Biochemist: The target is a gammaproteobacterial ribonuclease P protein component: MQDTRLNFSAAQRLKTPKQFQAVYQSKQWGGSAHFTYNVLATDIETAVLGVTVSKKVSKAAVHRNRIKRQMKEFYRLRQHQLTGAHVVITAKPSSLKATDEQRQASLTELWDKLMRWQRWQRKQQAKQPSSKSP

The starting binder is a nanobody: QVQLVESGGGLVQPGGRLRLSCAASGWTEDILMMQWYRQSPGTERELVAAILMDDGATDYGDSVKGRFTISRDNAKTTVYLEMNSLKPEDTATYYCSAIDPENQYWGRGTQVTVSS

The predicted pose of the binder on its target:
């Protein structure tokens, strides 16, 4: 477990369209019942998270904020498991009618997929990439 | 499948203003970001402005910062580009783009010409 703080501060969040665009342009993504991720491998050990819940999920801000809060808290408790990446997690419209338990299970499934991506990514980095295909 | 239609381009004198619109239709529920790009003949397409559809955060290319404003219609998936203090170097085809988790979509473009 990380030292004494499981902070999720503004410095640990993607903020600008340019940052989000870089992640989406990686074309590395996965999904679960209620969420998707997009991920960009980086050379910087500290991971950074973007969280999105569109108004199409719900027009009521209280519902969107509840889902965002669950997503951020999920990440906050697991943030040390991800390194060298920028990730965006997006709630699908189906997340509105899911229970808290169903959203939690779906986030767990998504996270397991993200961790498989990370193991694959580290394996590629551990090889000697003396040449890159164009 | 998302369809993007730009409008509002035209001919304007230096120092003038224009407002571009981009209406998104089709399956727009998953759009996360909308953007304006521009391209002059013989150049690479450059980002002009972008807006996150969730919280409205914006970003601008250096050459247009302070003169252009991107905004959105909260009720629809429509974005606008207010262009003020237009210069001849702003002459280009302006393209709308939308991003969802899997794809990036492009409009056909609208011409903006700034000339005396």
């Amino acid at each position: 477990m990380q030292d004494t703080r499981l902070n999720f501060s503004a410095a640990q969040r993607l903020k600008t369209p340019k940052q989000f665009q870089a992640v989406y342009q990686s074309k590395q993504w996965g999904g679960s019942a209620h969420f998707t991720y997009n991920v960009l491998a980086t050379d910087i050990e500290t991971a950074v998270l973007g969280v999105t819940v569109s108004k199409k999920v719900s027009k009521a801000a209280v519902h969107r904020n509840r889902i965002k809060r669950q997503m951020k808290e999920f990440y906050r408790l697991r943030q040390h498991q991800l390194t060298g990446a920028h990730v965006v997690i997006t709630a699908k419209p189906s997340s509105l009618k899911a229970t808290d338990e169903q959203r939690q299970a779906s986030l767990t499934e998504l996270w397991d997929k993200l961790m498989r991506w990370q193991r694959w990514q580290r394996k590629q980095q551990a090889k000697q990439p003396s040449s890159k295909s164009p | 499948q998302v369809q993007l239609v730009e409008s509002g381009g035209g001919l304007v004198q230096p120092g003038g203003r224009l407002r571009l619109s981009c209406a998104a239709s089709g399956w727009t529920e998953d759009i996360l970001m909308m953007q304006w790009y521009r391209q002059s003949p013989g150049t690479e397409r450059e980002l002009v402005a972008a807006i996150l559809m969730d919280d409205g955060a914006t970003d601008y290319g250096d050459s247009v910062k302070g003169r252009f404003t991107i905004s959105r219609d909260n009720a629809k998936t429509t974005v606008y580009l207010e262009m003020n203090s237009l210069k001849p170097e702003d002459t280009a085809t302006y393209y709308c783009s939308a991003i969802d988790p899997e794809n990036q979509y492009w409009g056909r473009g609208t011409q903006v010409t700034v000339s005396s």

How does it sit?

Structural biologist: The structures and binding effects here are plausible, but all are computed, not measured. Numbering runs sequentially along each chain. Binder Leu32, Met33, Ala50, Leu52 and Ile99 cover a target helix bearing Pro17, Phe20, Gln21 and Tyr24. Binder Gln35 and Tyr37 hydrogen-bond to that Gln21, and binder Asp54 forms a salt bridge with target Lys68.

Biochemist: Weaker or stronger: the binder with L52F?

Structural biologist: Weaker, by prediction. In CDR2, Leu52 rests against target Pro17 and Phe20. The mutant cannot be placed reliably, perhaps because the ring is too bulky. The start remains our baseline, which changes only when a mutant beats it.

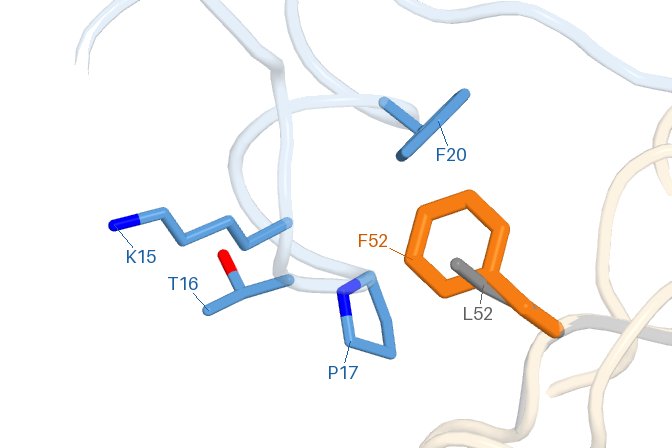
L52F overlaid on the baseline pose near target Pro17 and Phe20, with the old side chain gray, the new orange and target residues blue. Here and below, any dashes link polar atoms that lie close in one sampled model; a bond that most other predictions lack is treated as absent in the text.

Biochemist: Is the L32E, I99L mutant a weaker or stronger partner?

Structural biologist: Weaker, the predictions suggest. Leu32 in CDR1 and Ile99 in CDR3 both lean on target Tyr24. No dependable pose emerges with both replaced, and neither edit can be blamed alone.

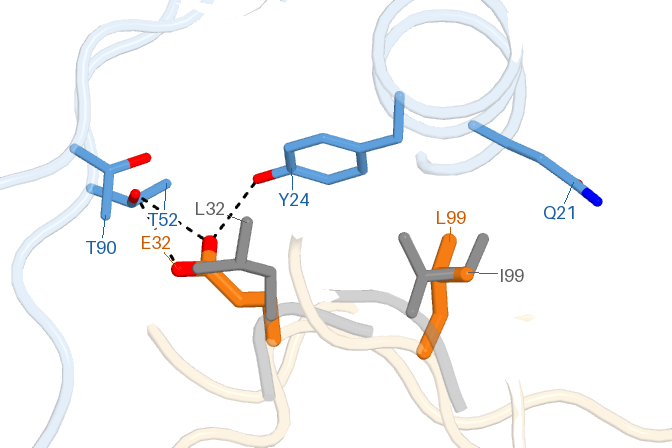
L32E and I99L with target Gln21, Tyr24, Thr52 and Thr90.

Biochemist: M33D with D59Q: keep or toss?

Structural biologist: Toss; predicted binding worsens. Met33 in CDR1 touches target Pro17, Phe20, Gln21 and Tyr24, while Asp59 in CDR2 meets target Pro17 and Lys18. Burying a charge at 33 could be costly, but the new pose is uncertain and the edits come together.

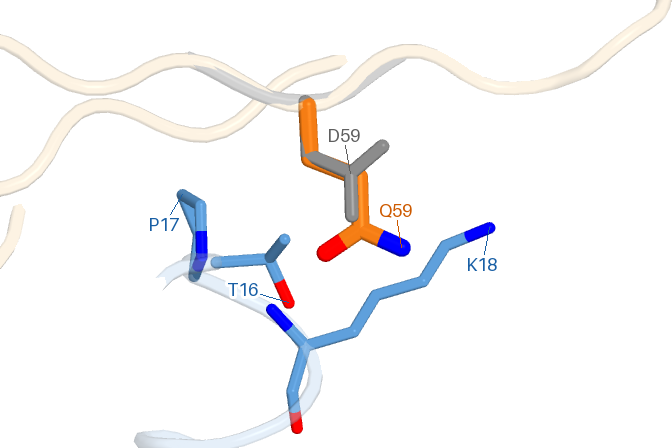
D59Q overlaid on the baseline pose near target Pro17 and Lys18.

Biochemist: Is L32N enhancing, neutral or detrimental for affinity?

Structural biologist: Enhancing, as modelled. Like leucine, asparagine lies against target Tyr24, but it also hydrogen-bonds to target Tyr24 and Thr90 and reaches Thr52 nearby. An amide probably suits this cluster of hydroxyls. L32N joins the baseline.

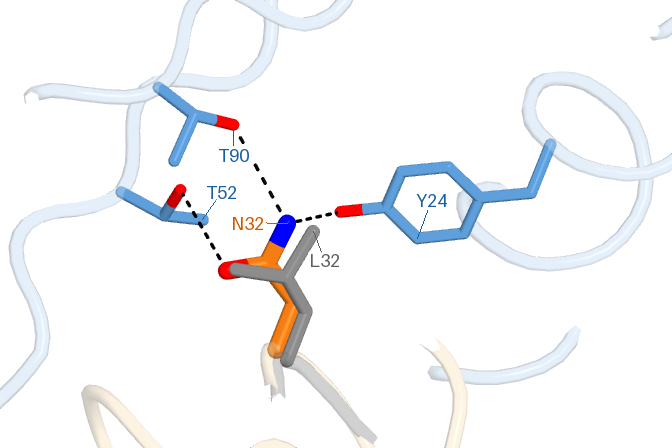
L32N with target Tyr24, Thr52 and Thr90.

Biochemist: Is A57F going to bind worse?

Structural biologist: Yes, much worse by prediction. Ala57 in CDR2 only grazes target Lys15 and Pro17. Phenylalanine yields no trustworthy pose, so there may be little room for a ring.

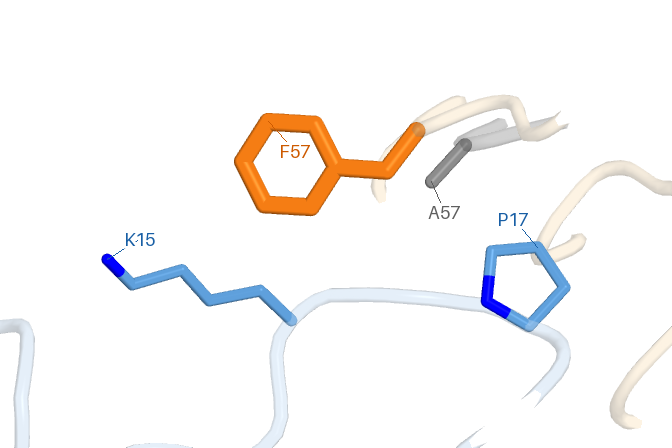
A57F beside target Lys15 and Pro17.

Biochemist: Could you say whether D59T is favourable?

Structural biologist: It is predicted to be strongly unfavourable. Binder Asp59 contacts target Pro17 and Lys18 and, in this baseline, hydrogen-bonds to the Lys18 backbone. Threonine may fail to reproduce that bond, though its placement is unresolved.

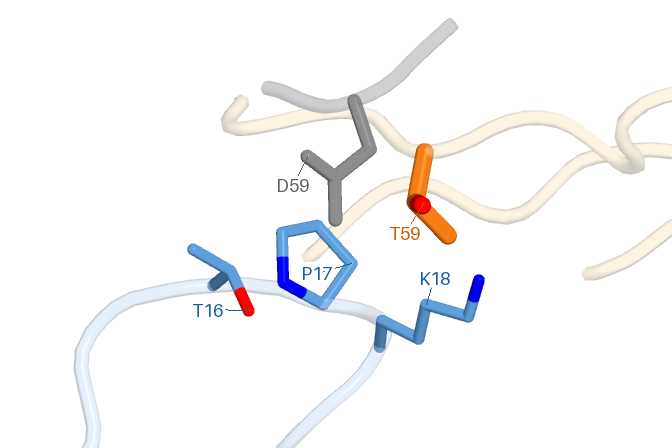
D59T with target Thr16, Pro17 and Lys18.

Biochemist: Weaker or stronger with E102R?

Structural biologist: Far stronger in the predictions, so it is carried forward. Both side chains at this CDR3 position lie against target Trp29. Arginine's positive group may interact better with the aromatic ring, apparently outweighing the like charge of nearby target Lys92.

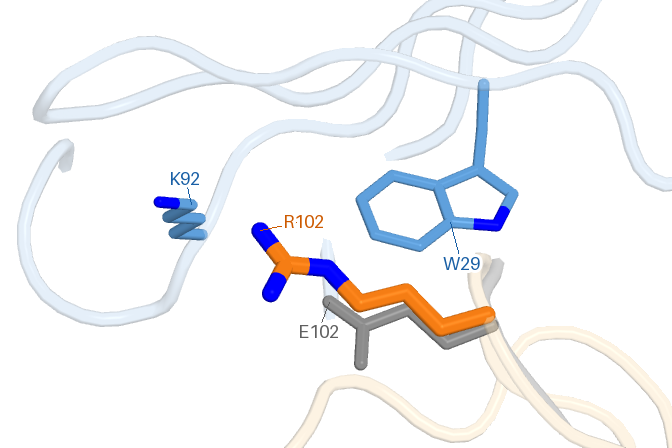
E102R with target Trp29 and Lys92.

Biochemist: Does I99L alone make a weaker or stronger partner?

Structural biologist: Weaker, as computed. Binder Ile99 sits against target Tyr24, whereas leucine merely brushes target Gln21. Binder Asn32 also loses its hydrogen bond to target Thr90, and binder Asp54 its contact with target Thr52. Shape seems to matter, even between isomers.

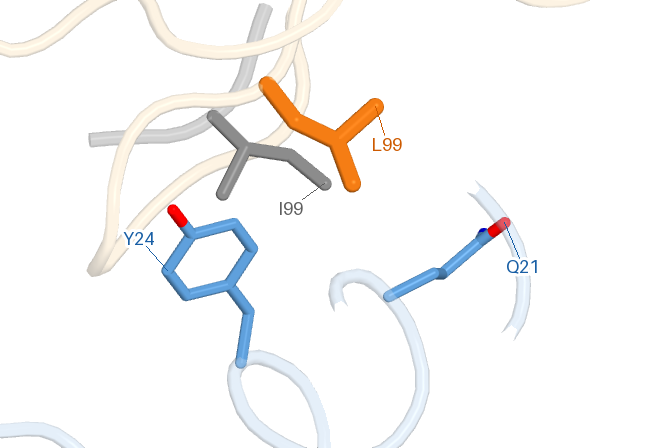
I99L beside target Gln21 and Tyr24.

Biochemist: T28W with R102I: keep or toss?

Structural biologist: Toss; modelled binding falls. Thr28 in CDR1 skims target Lys56, and tryptophan finds no lasting contact. Binder Ile102 still meets target Trp29 but lacks the charge. That fits a preference for arginine, although either edit could be responsible.

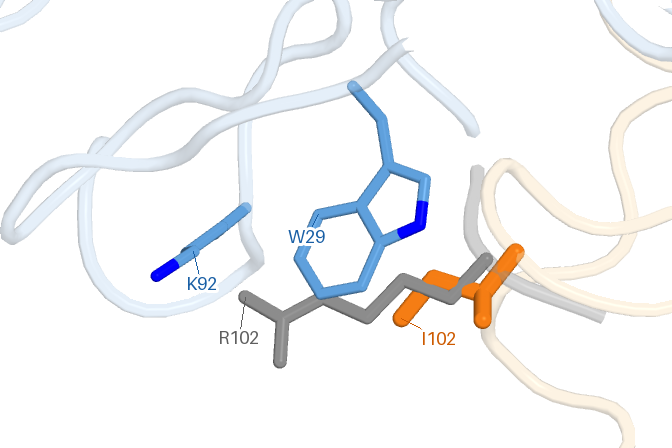
R102I with target Trp29 and Lys92.

Biochemist: How would you classify W27F with A57G: enhancing, neutral or detrimental?

Structural biologist: Detrimental to predicted affinity. In CDR1, Trp27 has no stable contact here, while Phe27 makes a backbone hydrogen bond to target Lys56. Binder Gly57 retains alanine's faint touch on target Pro17, but not on Lys15. These contacts don't explain the decline.

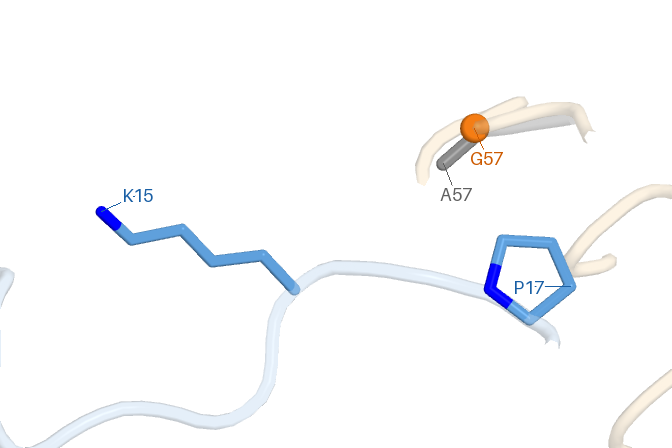
A57G beside target Lys15 and Pro17.

Biochemist: Is L52F going to bind worse on the present baseline?

Structural biologist: Yes, the predicted loss is large. Leucine still nestles against target Pro17 and Phe20, and phenylalanine again leaves the pose undetermined. The edits at binder positions 32 and 102 apparently do not rescue it.

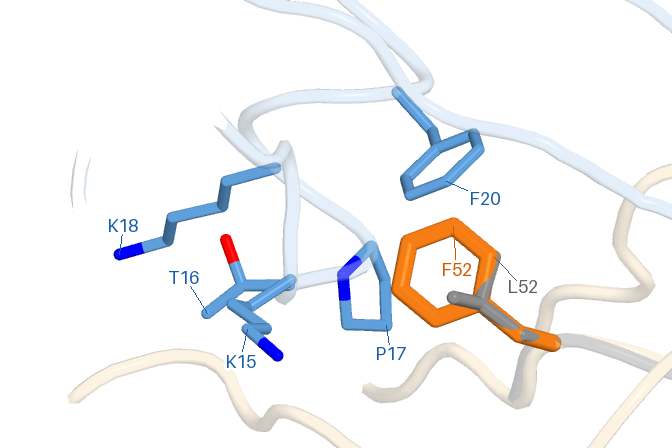
L52F overlaid on the baseline pose near target Pro17, Lys18 and Phe20.

Biochemist: Is L52N a favourable change?

Structural biologist: No, it is expected to be very unfavourable. Asparagine scarcely reaches target Pro17 and Phe20, and binder Ala57 replaces Ala50 against that proline. An amide is probably a poor substitute for leucine on this nonpolar patch.

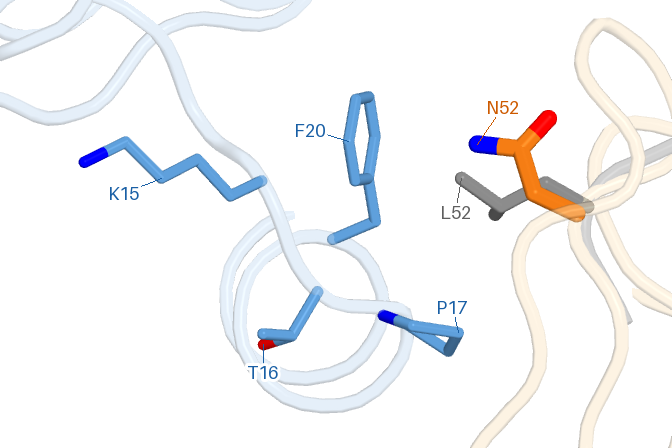
L52N near target Pro17 and Phe20.

Biochemist: Weaker or stronger: D30N together with I99Y?

Structural biologist: Stronger, by prediction, and both enter the baseline. Binder Tyr99 keeps the contact with target Tyr24, adds packing against Gln21, and hydrogen-bonds to Gln21 and Gln25 on the same helix. Position 30 in CDR1 only grazes target Ser54 and Pro93 either way. Binder Asn32 loses its bond to target Thr90, and binder Met33 its contact with target Phe20. Tyrosine's hydroxyl may suit the glutamines, but neither edit is isolated.

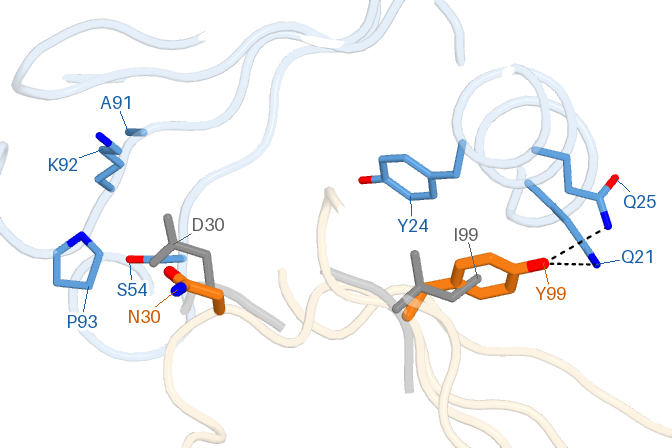
I99Y and D30N with target Gln21, Tyr24, Gln25, Ser54 and Pro93.

Biochemist: Is the D59H mutant a weaker or stronger partner?

Structural biologist: Weaker, it appears from the modelling. Histidine lies against target Pro17 and Lys18 but lacks aspartate's hydrogen bond to the Lys18 backbone. Binder Tyr99 also loses its bond to target Gln21. Packing seems not to compensate.

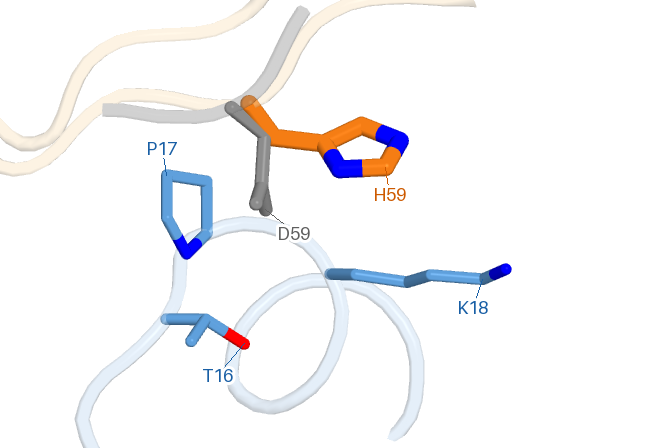
D59H with target Thr16, Pro17 and Lys18.

Biochemist: T58M: keep or toss?

Structural biologist: Either; predicted binding is about the same. Both residues at this CDR2 position hardly reach target Pro17. Binder Asn32 regains its bond to target Thr90 without evident benefit, and the baseline retains Thr58.

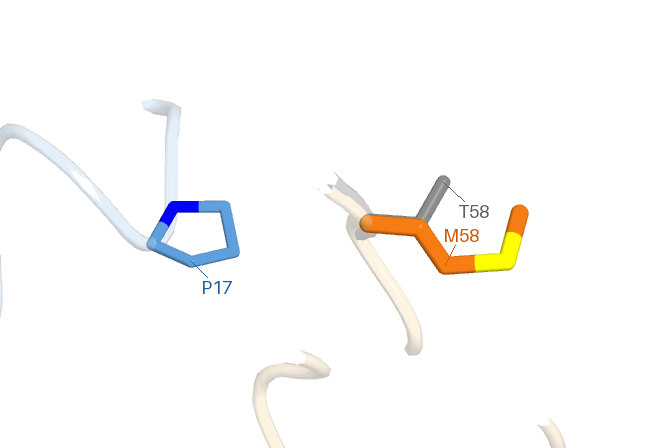
T58M beside target Pro17.

Biochemist: Enhancing, neutral or detrimental: M33S with D54T?

Structural biologist: Severely detrimental, as computed. Binder Met33 covers target Pro17, Gln21 and Tyr24. Asp54 in CDR2 hydrogen-bonds to target Thr52 and the Val53 backbone, and pairs with target Lys68. The mutant has no reliable pose. Losing both nonpolar bulk and a charge could explain the drop, in unknown shares.

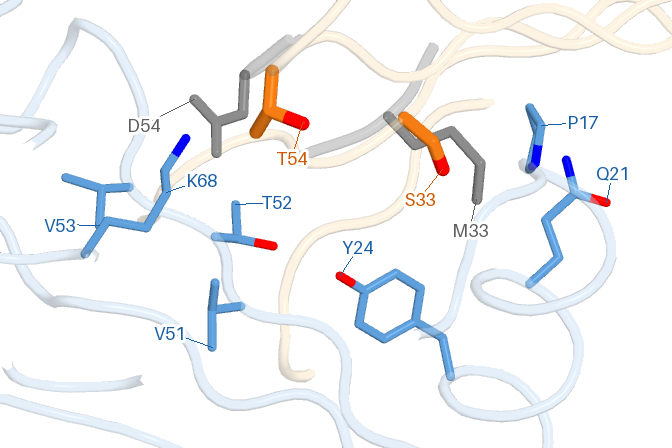
D54T and M33S with target Pro17, Gln21, Tyr24, Thr52, Val53 and Lys68.

Biochemist: Is M33L going to bind worse?

Structural biologist: No, better by prediction, so it joins the baseline. Leucine covers the same target Pro17, Gln21 and Tyr24. Binder Asn30 now hydrogen-bonds to target Ser54 and the Ala91 backbone and touches target Thr90. Meanwhile, binder Glu29 leaves target Pro93, and binder Asp54 loses its bond to target Thr52. The less flexible leucine may help CDR1 settle.

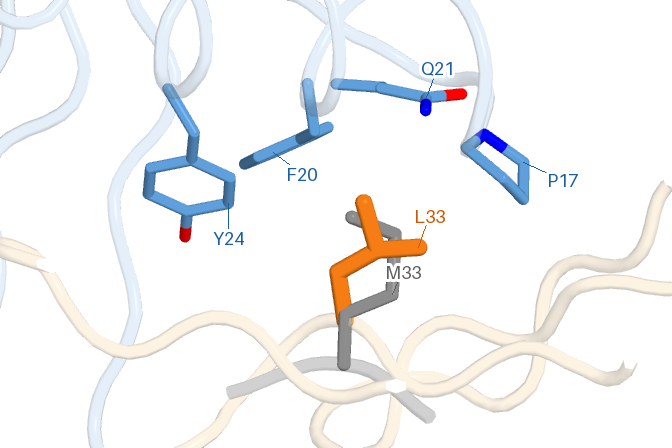
M33L with target Pro17, Phe20, Gln21 and Tyr24.

Biochemist: Could you say whether L52T is favourable?

Structural biologist: Neither favourable nor harmful in the predictions, so leucine stays. Threonine preserves the packing against target Pro17 and Phe20, perhaps because its methyl group offers nonpolar surface without phenylalanine's bulk.

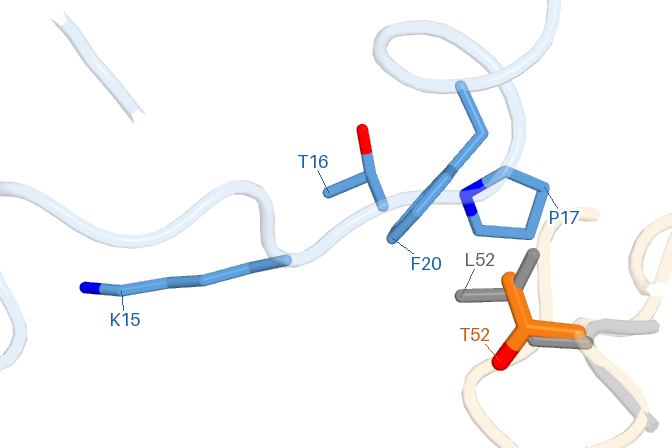
L52T near target Pro17 and Phe20.

Biochemist: Which design ranks highest overall?

Structural biologist: The one carrying D30N, L32N, M33L, I99Y and E102R, which has a confidently modelled interface and far better predicted binding than the start: QVQLVESGGGLVQPGGRLRLSCAASGWTENINLMQWYRQSPGTERELVAAILMDDGATDYGDSVKGRFTISRDNAKTTVYLEMNSLKPEDTATYYCSAYDPRNQYWGRGTQVTVSS

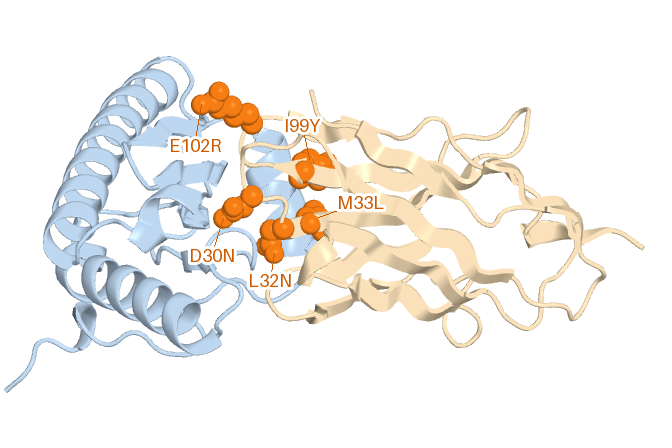
The final complex, with the target pale blue, the binder pale orange and side chains that differ from the start as orange spheres.

Biochemist: What does this target want from a binder?

Structural biologist: The predictions favor moderately sized packing residues on the target helix: leucine at binder position 33, and leucine or threonine at 52. Around them, they favor polar partners. Binder Gln35, Tyr37 and Tyr99 all hydrogen-bond to target Gln21, and binder Asn30 to target Ser54, although the first two are never varied and the last two arrive together. Asparagine is preferred to leucine at 32, even though it retains only its packing against target Thr52 in the final model.

They also favor binder Arg102 against target Trp29 and binder Asp59 at the target's Lys18 backbone, with binder Asp54 kept opposite target Lys68. Avoid phenylalanine at binder positions 52 and 57, asparagine at 52, leucine at 99, and threonine or histidine at 59. Small polar residues at 33 also look unpromising, though that rests on paired edits alone.